# Designing a minibinder against a DUF2007 protein

A threonine, set between an arginine and an alanine in a loop, marked the binding site on this DUF2007 domain-containing protein from unclassified Euryarchaeota. The binder was a helical protein of 94 residues.

Target sequence: MTYYLLKPCRTATAFISTLKKARRFPLEEAAVTLKSSGFGITDLKVMLVVAGDPELTFYESGKILVKTDDEAAAKSAIDRVYGALGLSPPVEATAAA

Starting binder: SRRRELERGLRNVIRRMRRSYPGEERKIRYVRRILLKGIEGIVEFKDRKVREYLLDLLAHRLQDAMDEDISDDEFEERADEVLERFKRDLKKVQ

Predicted starting complex, target first:
Amino acid sequence: MTYYLLKPCRTATAFISTLKKARRFPLEEAAVTLKSSGFGITDLKVMLVVAGDPELTFYESGKILVKTDDEAAAKSAIDRVYGALGLSPPVEATAAA
Amino acid sequence: SRRRELERGLRNVIRRMRRSYPGEERKIRYVRRILLKGIEGIVEFKDRKVREYLLDLLAHRLQDAMDEDISDDEFEERADEVLERFKRDLKKVQ
Repeated sequence: MTYYLLKPCRTATAFISTLKKARRFPLEEAAVTLKSSGFGITDLKVMLVVAGDPELTFYESGKILVKTDDEAAAKSAIDRVYGALGLSPPVEATAAA
Repeated sequence: SRRRELERGLRNVIRRMRRSYPGEERKIRYVRRILLKGIEGIVEFKDRKVREYLLDLLAHRLQDAMDEDISDDEFEERADEVLERFKRDLKKVQ
């Protein structure tokens, strides 16, 4: 049960998440929301840099790029950001193949 | 220098694309041309991490175009559009 597609980046050691439902996020509003949830944000206008380990970038389309080779860490970081934006489904721990 | 750093990043992108898209040499050659043009705008940013993020942005948008099922001619048109959008985006980062 996923609301985004996660795939490896072909141009860097990174993962990219793409929302399954197309949507636009005004970055100023997203930055306010993420800061209120406790994230450190650097607003570069065309993207937000979200502090963390791993660090990630958030785009107006809702895409996230996470520079890491650890897929589980990438998914966890992405889930936290999307969750803070109100995008995650209800939490039910169901393993899926 | 900033240019040398960015050219190194460009070579890394191209190396990775060759591994991921075997046989797509015409498209990859065009990606390199677009990245070189994009670097002309990126070098103006003094923060190295900002320059890296901007190169990443251009590169992953080109990756999106590479993943489309389109002809070489259509790809080159799409890549030109990606570059023009990127140039507009650079004006926003100031």

Binder helices 1 and 3 met the target loop around Arg10 and Thr11. Helix 3 also crossed the target's strands, while helix 4 rested against target Val46. Each variant was built on the current lead, the best design up to that point. All structures and outcomes here were computed, and none was measured in an experiment.

## The Thr11 loop and the helix 4 edge

In the V13S+D89M variant, the predicted interaction with the target was weakened. Binder Ser13 added a hydrogen bond to the backbone of target Thr11, and Met89 lay against target Val46 as the aspartate had. However, binder Leu57 and Lys92 lost touch with target Met47 and Val46, respectively. That lost packing may have outweighed the gains, though neither substitution was tried alone.

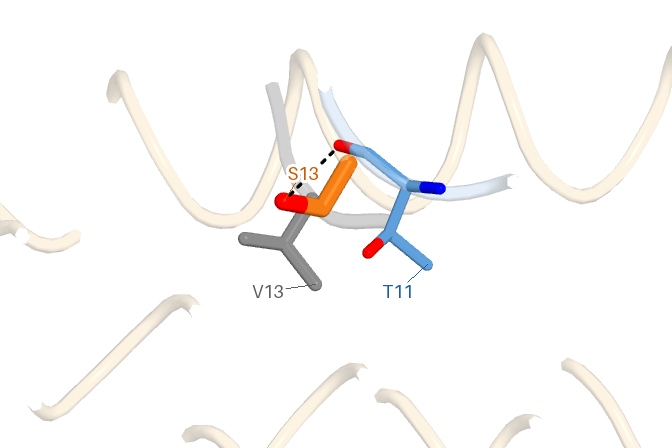
V13S beside target Thr11, with the old side chain in gray, the new one in orange and the target in blue. Here and below, any dashes link polar atoms that lie close in one sampled model; the text goes by what most predictions agree on, which may be fewer bonds.

With Q63W, modelled binding came out far weaker than for the current lead. Binder Gln63, on helix 3, had nestled against target Cys9 and Arg10 and hydrogen-bonded to the Arg10 backbone. The variant could not be placed reliably on the target, which suggested that the bulky indole did not fit where a slim polar side chain had.

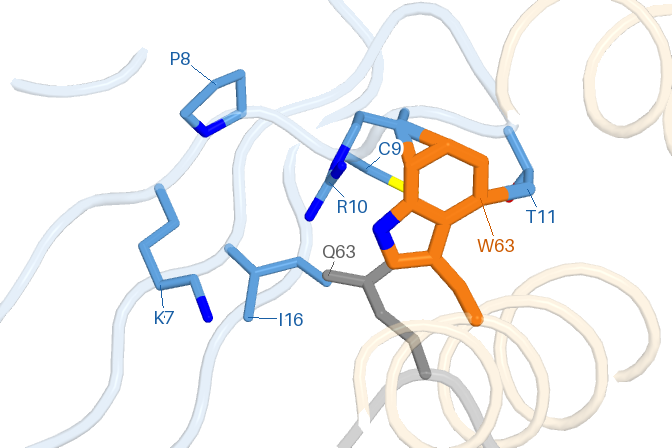
Q63W among target Lys7, Cys9, Arg10 and Thr11.

The computed effect of R16F was reduced target engagement. On helix 1, binder Arg16 had touched target Thr11 and Ala12 and hydrogen-bonded to Thr13. Phenylalanine, whose ring cannot make that bond, leaned on target Arg10 instead. Binder Val13 and Met17 also left Thr11, so the helix probably sat less well on the loop.

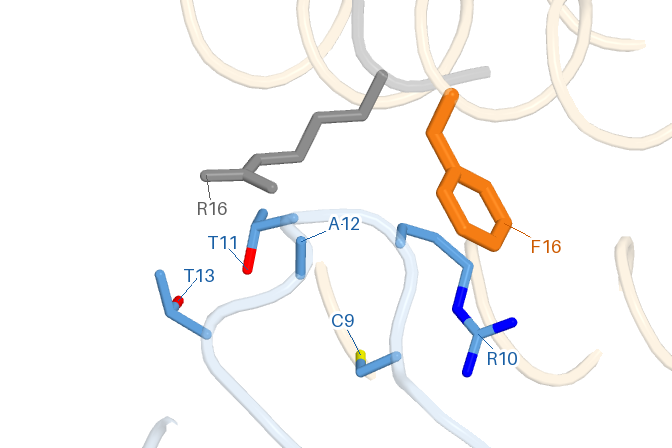
R16F beside the target stretch from Cys9 to Thr13.

## The strands and the Met47 patch

Introduced into this binder, D64L+K92Y was a large setback for predicted binding. Binder Asp64, on helix 3, had formed a salt bridge with target Lys63, and Lys92, on helix 4, had touched target Val46. No dependable model of the complex emerged. Leucine cannot pair with a lysine's charge, a plausible cost, but the tyrosine may have contributed too.

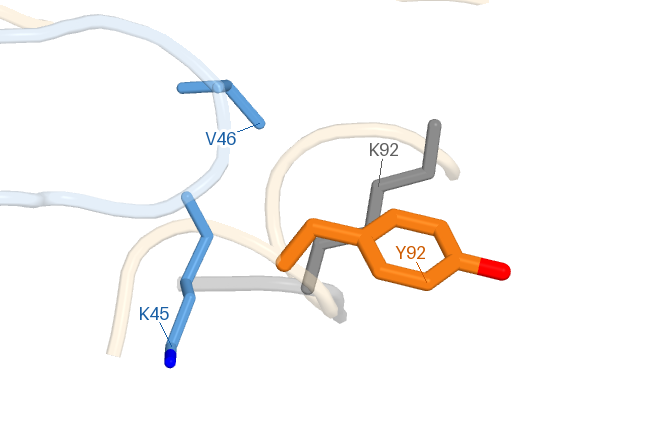
K92Y, laid onto the earlier design's pose, near target Lys45 and Val46.

In the D64W variant, the modelled interaction was weakened. The tryptophan still lay against target Lys63, but the salt bridge was gone, as was the one between binder Lys49 and target Glu55. New packing elsewhere apparently could not make up for these charge pairs.

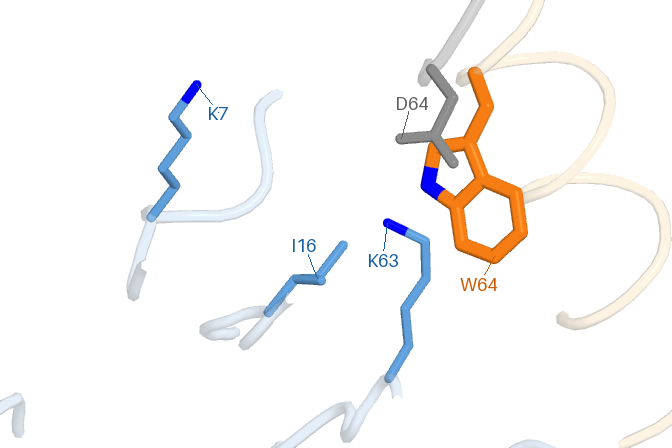
D64W with target Lys7, Ile16 and Lys63.

With L54K, predicted binding came out far weaker, and the binder's placement became uncertain. Leu54, on binder helix 3, had only grazed target Met47, so direct contacts did not explain so large a drop. A charge here may have been poorly tolerated by the hydrophobic patch or by the binder's own fold.

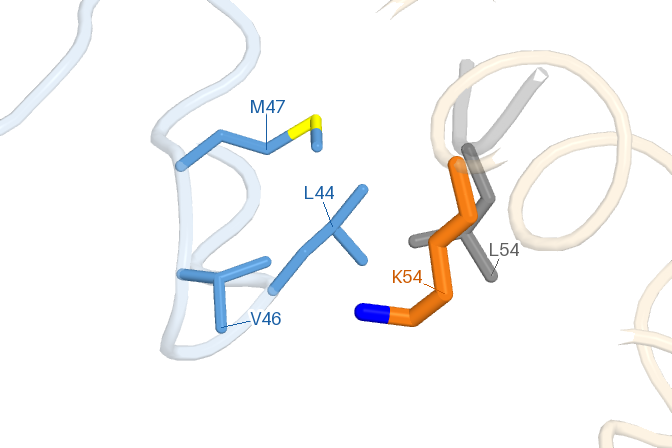
L54K near target Leu44, Val46 and Met47.

For V50Q+Y53I, computed engagement was greatly reduced, with no trustworthy bound arrangement. Binder Val50 had scarcely reached target Leu44, whereas its helix 3 neighbour Tyr53 had covered target Met47, Val49 and Thr57 and hydrogen-bonded to Glu55. Isoleucine lacks both the reach and the hydroxyl, making it the likelier cause, though the substitutions were not separated.

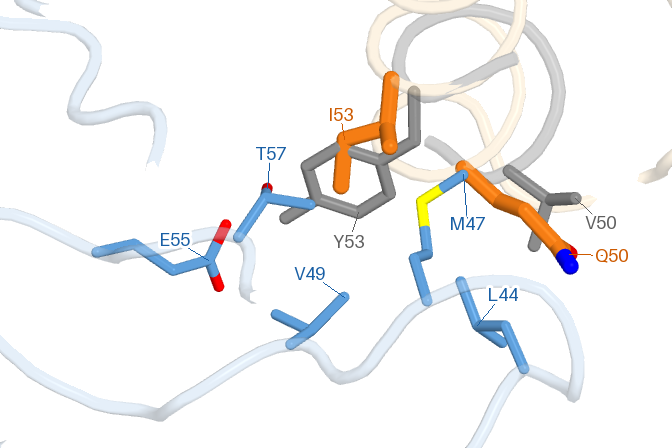
V50Q+Y53I facing target Leu44, Met47, Val49, Glu55 and Thr57.

## Helices 1 and 3 around Arg10 and Thr11

Y21G was a setback for predicted binding. Tyr21, in a binder loop, had rested on target Arg10, and glycine kept no lasting contact. Binder Asp67 gained a salt bridge to Arg10, but binder Gln63 lost its hydrogen bond to that residue's backbone. The ring may have helped hold the arginine in a useful position.

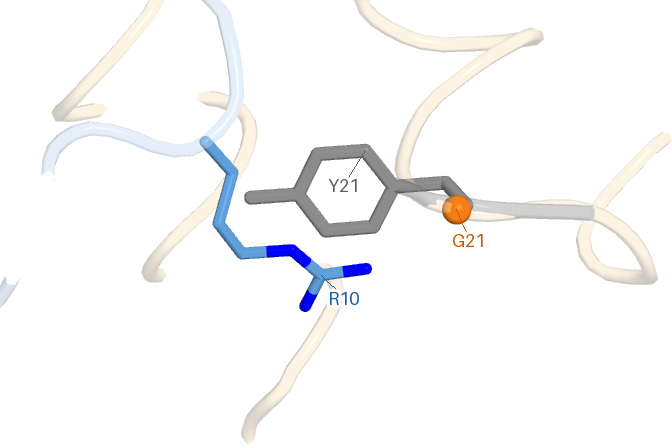
Y21G beside target Arg10.

In the R16N+L57M variant, the predicted interaction was strengthened, and it became the current lead. Binder Asn16 hydrogen-bonded to the backbone of target Thr11, replacing the arginine's bond to Thr13. On helix 3, Met57 kept the leucine's contacts with target Met47 and Tyr59 and also reached Val46. A short amide suits exposed loop backbone, and a flexible methionine suits an uneven hydrophobic surface, so either could have supplied the gain.

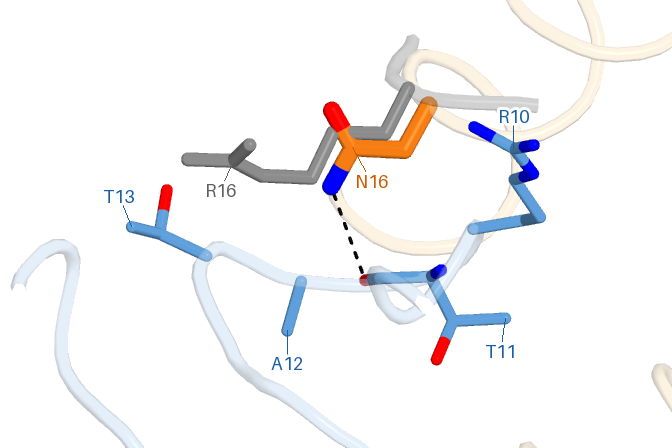
R16N with target Arg10, Thr11, Ala12 and Thr13.

With M17R, modelled binding came out far weaker than for the new lead. The arginine, on helix 1, touched target Thr11 as the methionine had, but binder Val13 lost Thr11 and binder Asp56 lost target Leu65. A positive charge near target Arg10, in place of a hydrophobic side chain, may have unsettled the fit.

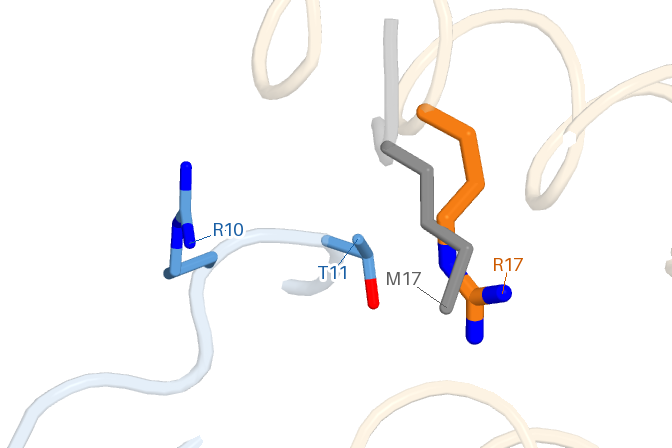
M17R next to target Arg10 and Thr11.

The effect of M17Y+K49H on computed engagement was a large reduction. Binder Tyr17 did not maintain the methionine's contact with target Thr11. His49, on helix 3, had no consistent partner, though the lysine had only brushed target Glu55. Together with M17R, this hinted that position 17 favored a flexible nonpolar side chain, without ruling out a cost from K49H.

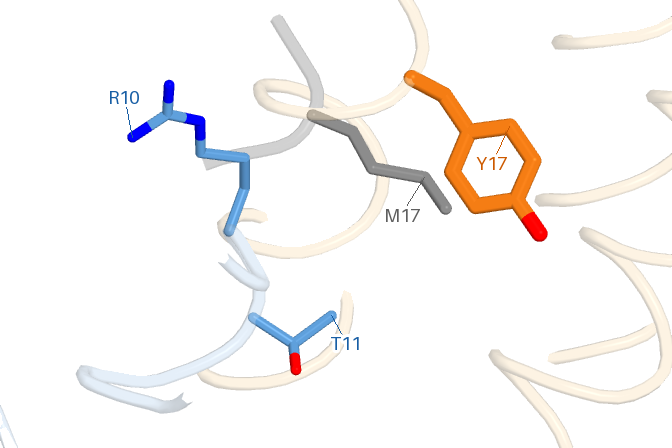
M17Y next to target Arg10 and Thr11.

Introduced together, Y53R+Q63Y was a setback for predicted binding. Binder Arg53 kept the tyrosine's contacts with target Met47 and Val49 and formed a salt bridge with Glu55. Binder Tyr63 touched target Thr11 but gave up the glutamine's hold on Cys9 and Arg10, including the backbone hydrogen bond. As with tryptophan, a ring seemed ill suited to position 63, although this pair could not establish that.

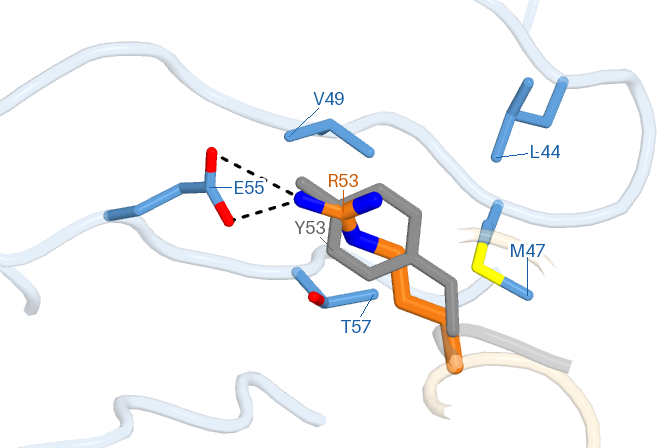
Y53R facing target Met47, Val49 and Glu55.

In the Q63E variant, the modelled interaction was strengthened, and the substitution joined R16N+L57M in the current lead. Binder Glu63 preserved the contacts with target Cys9 and Arg10, backbone hydrogen bond included, and added a salt bridge to target Lys7. Glutamate has nearly the shape of glutamine, so it probably supplied a complementary charge without disturbing the fit.

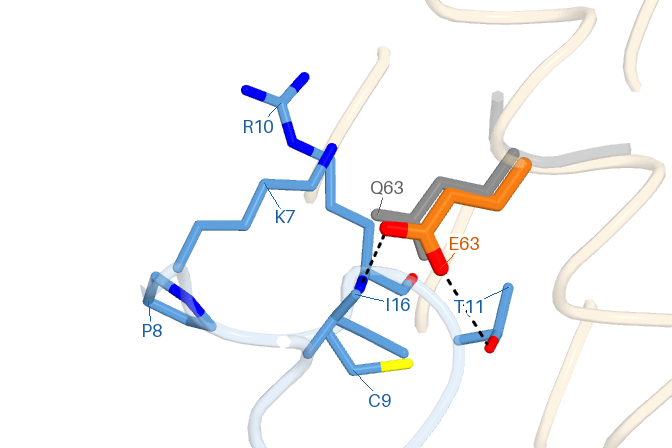
Q63E among target Lys7, Cys9, Arg10 and Thr11.

## From Glu55 and Lys67 across to the loop

With Y53R alone, predicted binding came out about equal to that of the current lead. Binder Arg53 stayed on target Met47, formed a salt bridge with Glu55 and hydrogen-bonded to Thr57. It also lost the tyrosine's packing against target Leu44 and Val49 and sat near the like charge of Lys67. Gains and costs appeared to cancel, and the lead kept Tyr53.

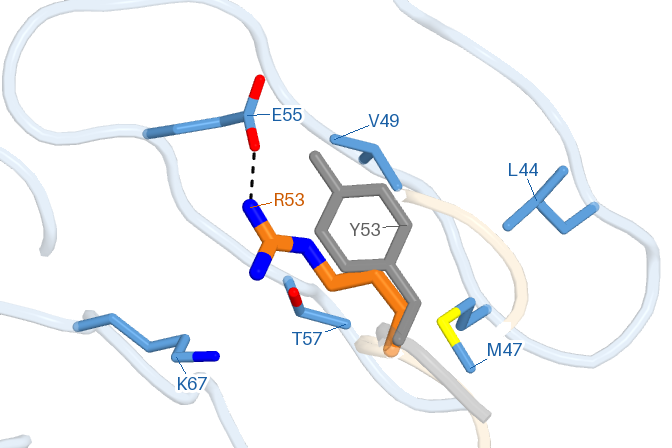
Y53R with target Met47, Glu55, Thr57 and Lys67.

For S20Q, computed engagement was reduced. The glutamine, on helix 1, touched target Arg10 as the serine had, but binder Ala59 came away from target Thr11 and binder Glu63 from target Cys9. The longer side chain may have nudged the loop away from helix 3.

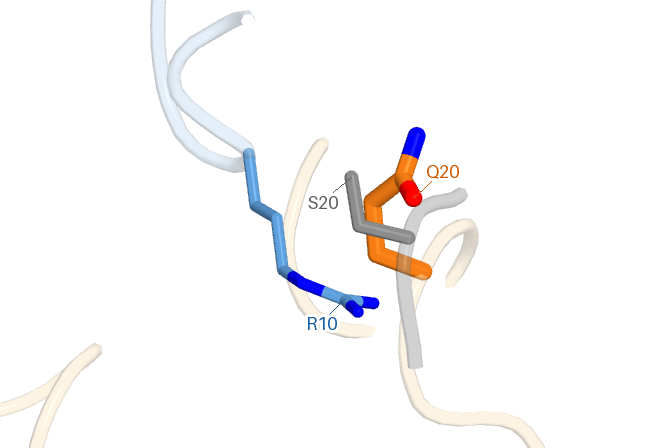
S20Q beside target Arg10.

D56Y+V93D was a large setback for modelled binding. On helix 3, Tyr56 touched target Ala12 and Lys67 but lacked the aspartate's salt bridge to that lysine. On helix 4, Asp93 met target Lys45, whereas the valine had met Val46. Binder Met57 also lost target Val46 and Met47. Removing a charge pair and putting a charge beside a hydrophobic patch could each have contributed.

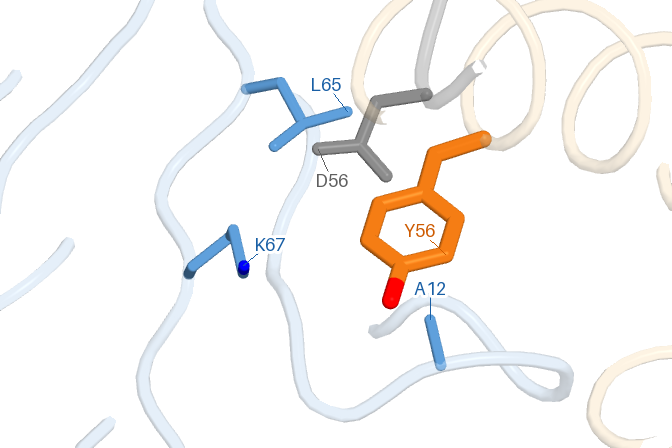
D56Y with target Ala12, Leu65 and Lys67.

In the A59R variant, the predicted interaction was strengthened, and the substitution was carried into the current lead. Ala59, on binder helix 3, had simply touched target Thr11. The arginine hydrogen-bonded to it and extended to Ala12, while binder Ser20 and Glu63 gained hydrogen bonds to the loop backbone. The long polar side chain seemed to help enclose the loop, outweighing losses such as binder Lys49's salt bridge to target Glu55.

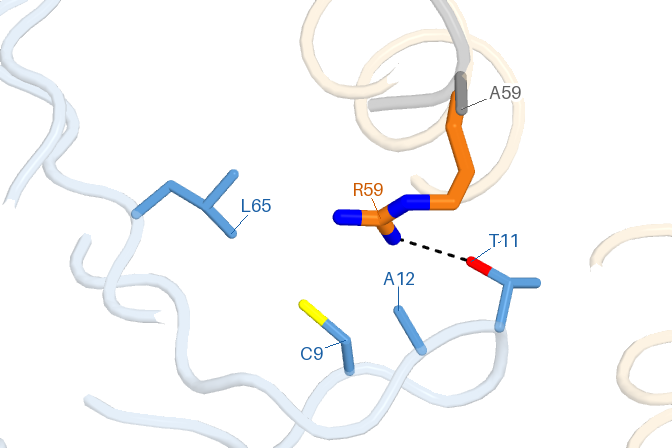
A59R with target Cys9, Thr11, Ala12 and Leu65.

With V13E+N16D, computed binding came out far weaker. Binder Glu13, like the valine, hardly reached target Thr11. Asp16 stayed against Thr11 but lost the backbone hydrogen bond, perhaps because a carboxylate cannot donate one as an amide can. Binder Arg59 and Glu63 also lost packing on the loop, possibly because the new acids on helix 1 diverted the arginine and repelled the glutamate.

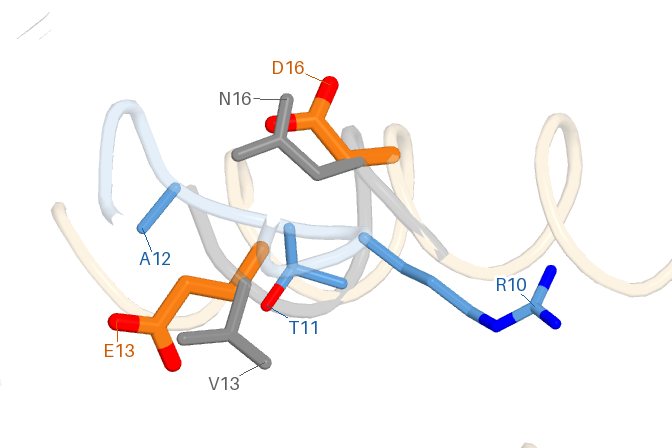
V13E+N16D near target Arg10, Thr11 and Ala12.

The modelled effect of N16K+Y53Q was reduced engagement. Binder Lys16 touched target Thr11 without the asparagine's backbone hydrogen bond. Binder Gln53 still reached target Leu44, Met47 and Val49 and hydrogen-bonded to Glu55 and Thr57. The missing bond at the loop was a plausible cause, though losing the aromatic ring may also have mattered.

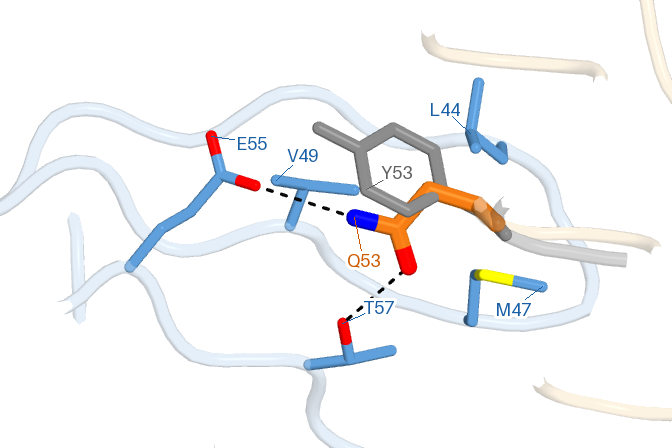
Y53Q facing target Leu44, Met47, Val49, Glu55 and Thr57.

## The whole interface

The best design overall carried R16N+L57M+A59R+Q63E. It was predicted to bind far better than the starting binder, and its interface was modelled with confidence.

Final binder: SRRRELERGLRNVIRNMRRSYPGEERKIRYVRRILLKGIEGIVEFKDRKVREYLLDMLRHRLEDAMDEDISDDEFEERADEVLERFKRDLKKVQ

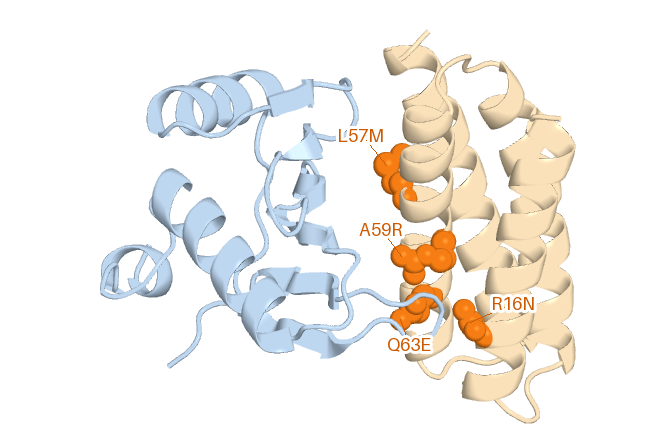
The final complex, with the target in pale blue, the binder in pale orange and the substituted side chains as orange spheres.

At the target's Arg10 and Thr11 loop, the predictions favored polar side chains that hydrogen-bonded to it: glutamate at binder position 63, arginine at 59 and, less certainly, asparagine at 16, which arrived together with Met57. In support, they favored methionine at 17, a small serine at 20 and the tyrosine ring at 21.

Across the rest of the site, they favored acids at binder positions 56 and 64, opposite target Lys67 and Lys63. Binder Asp67 paired with target Lys7 and Arg10 but was never varied. The target's hydrophobic patch around Val46 and Met47 was best served by nonpolar residues at binder positions 54, 57 and 93, and by a long, polar-tipped side chain at 53, either tyrosine or arginine, that also reached target Glu55.

The predictions argued against aromatic rings at binder positions 16, 17 and 63, extra length at 20, loss of the acids facing the target's lysines, and new charges at 17 or 54. Acids at 13, 16 and 93 also looked unfavorable, although that evidence came only from paired substitutions.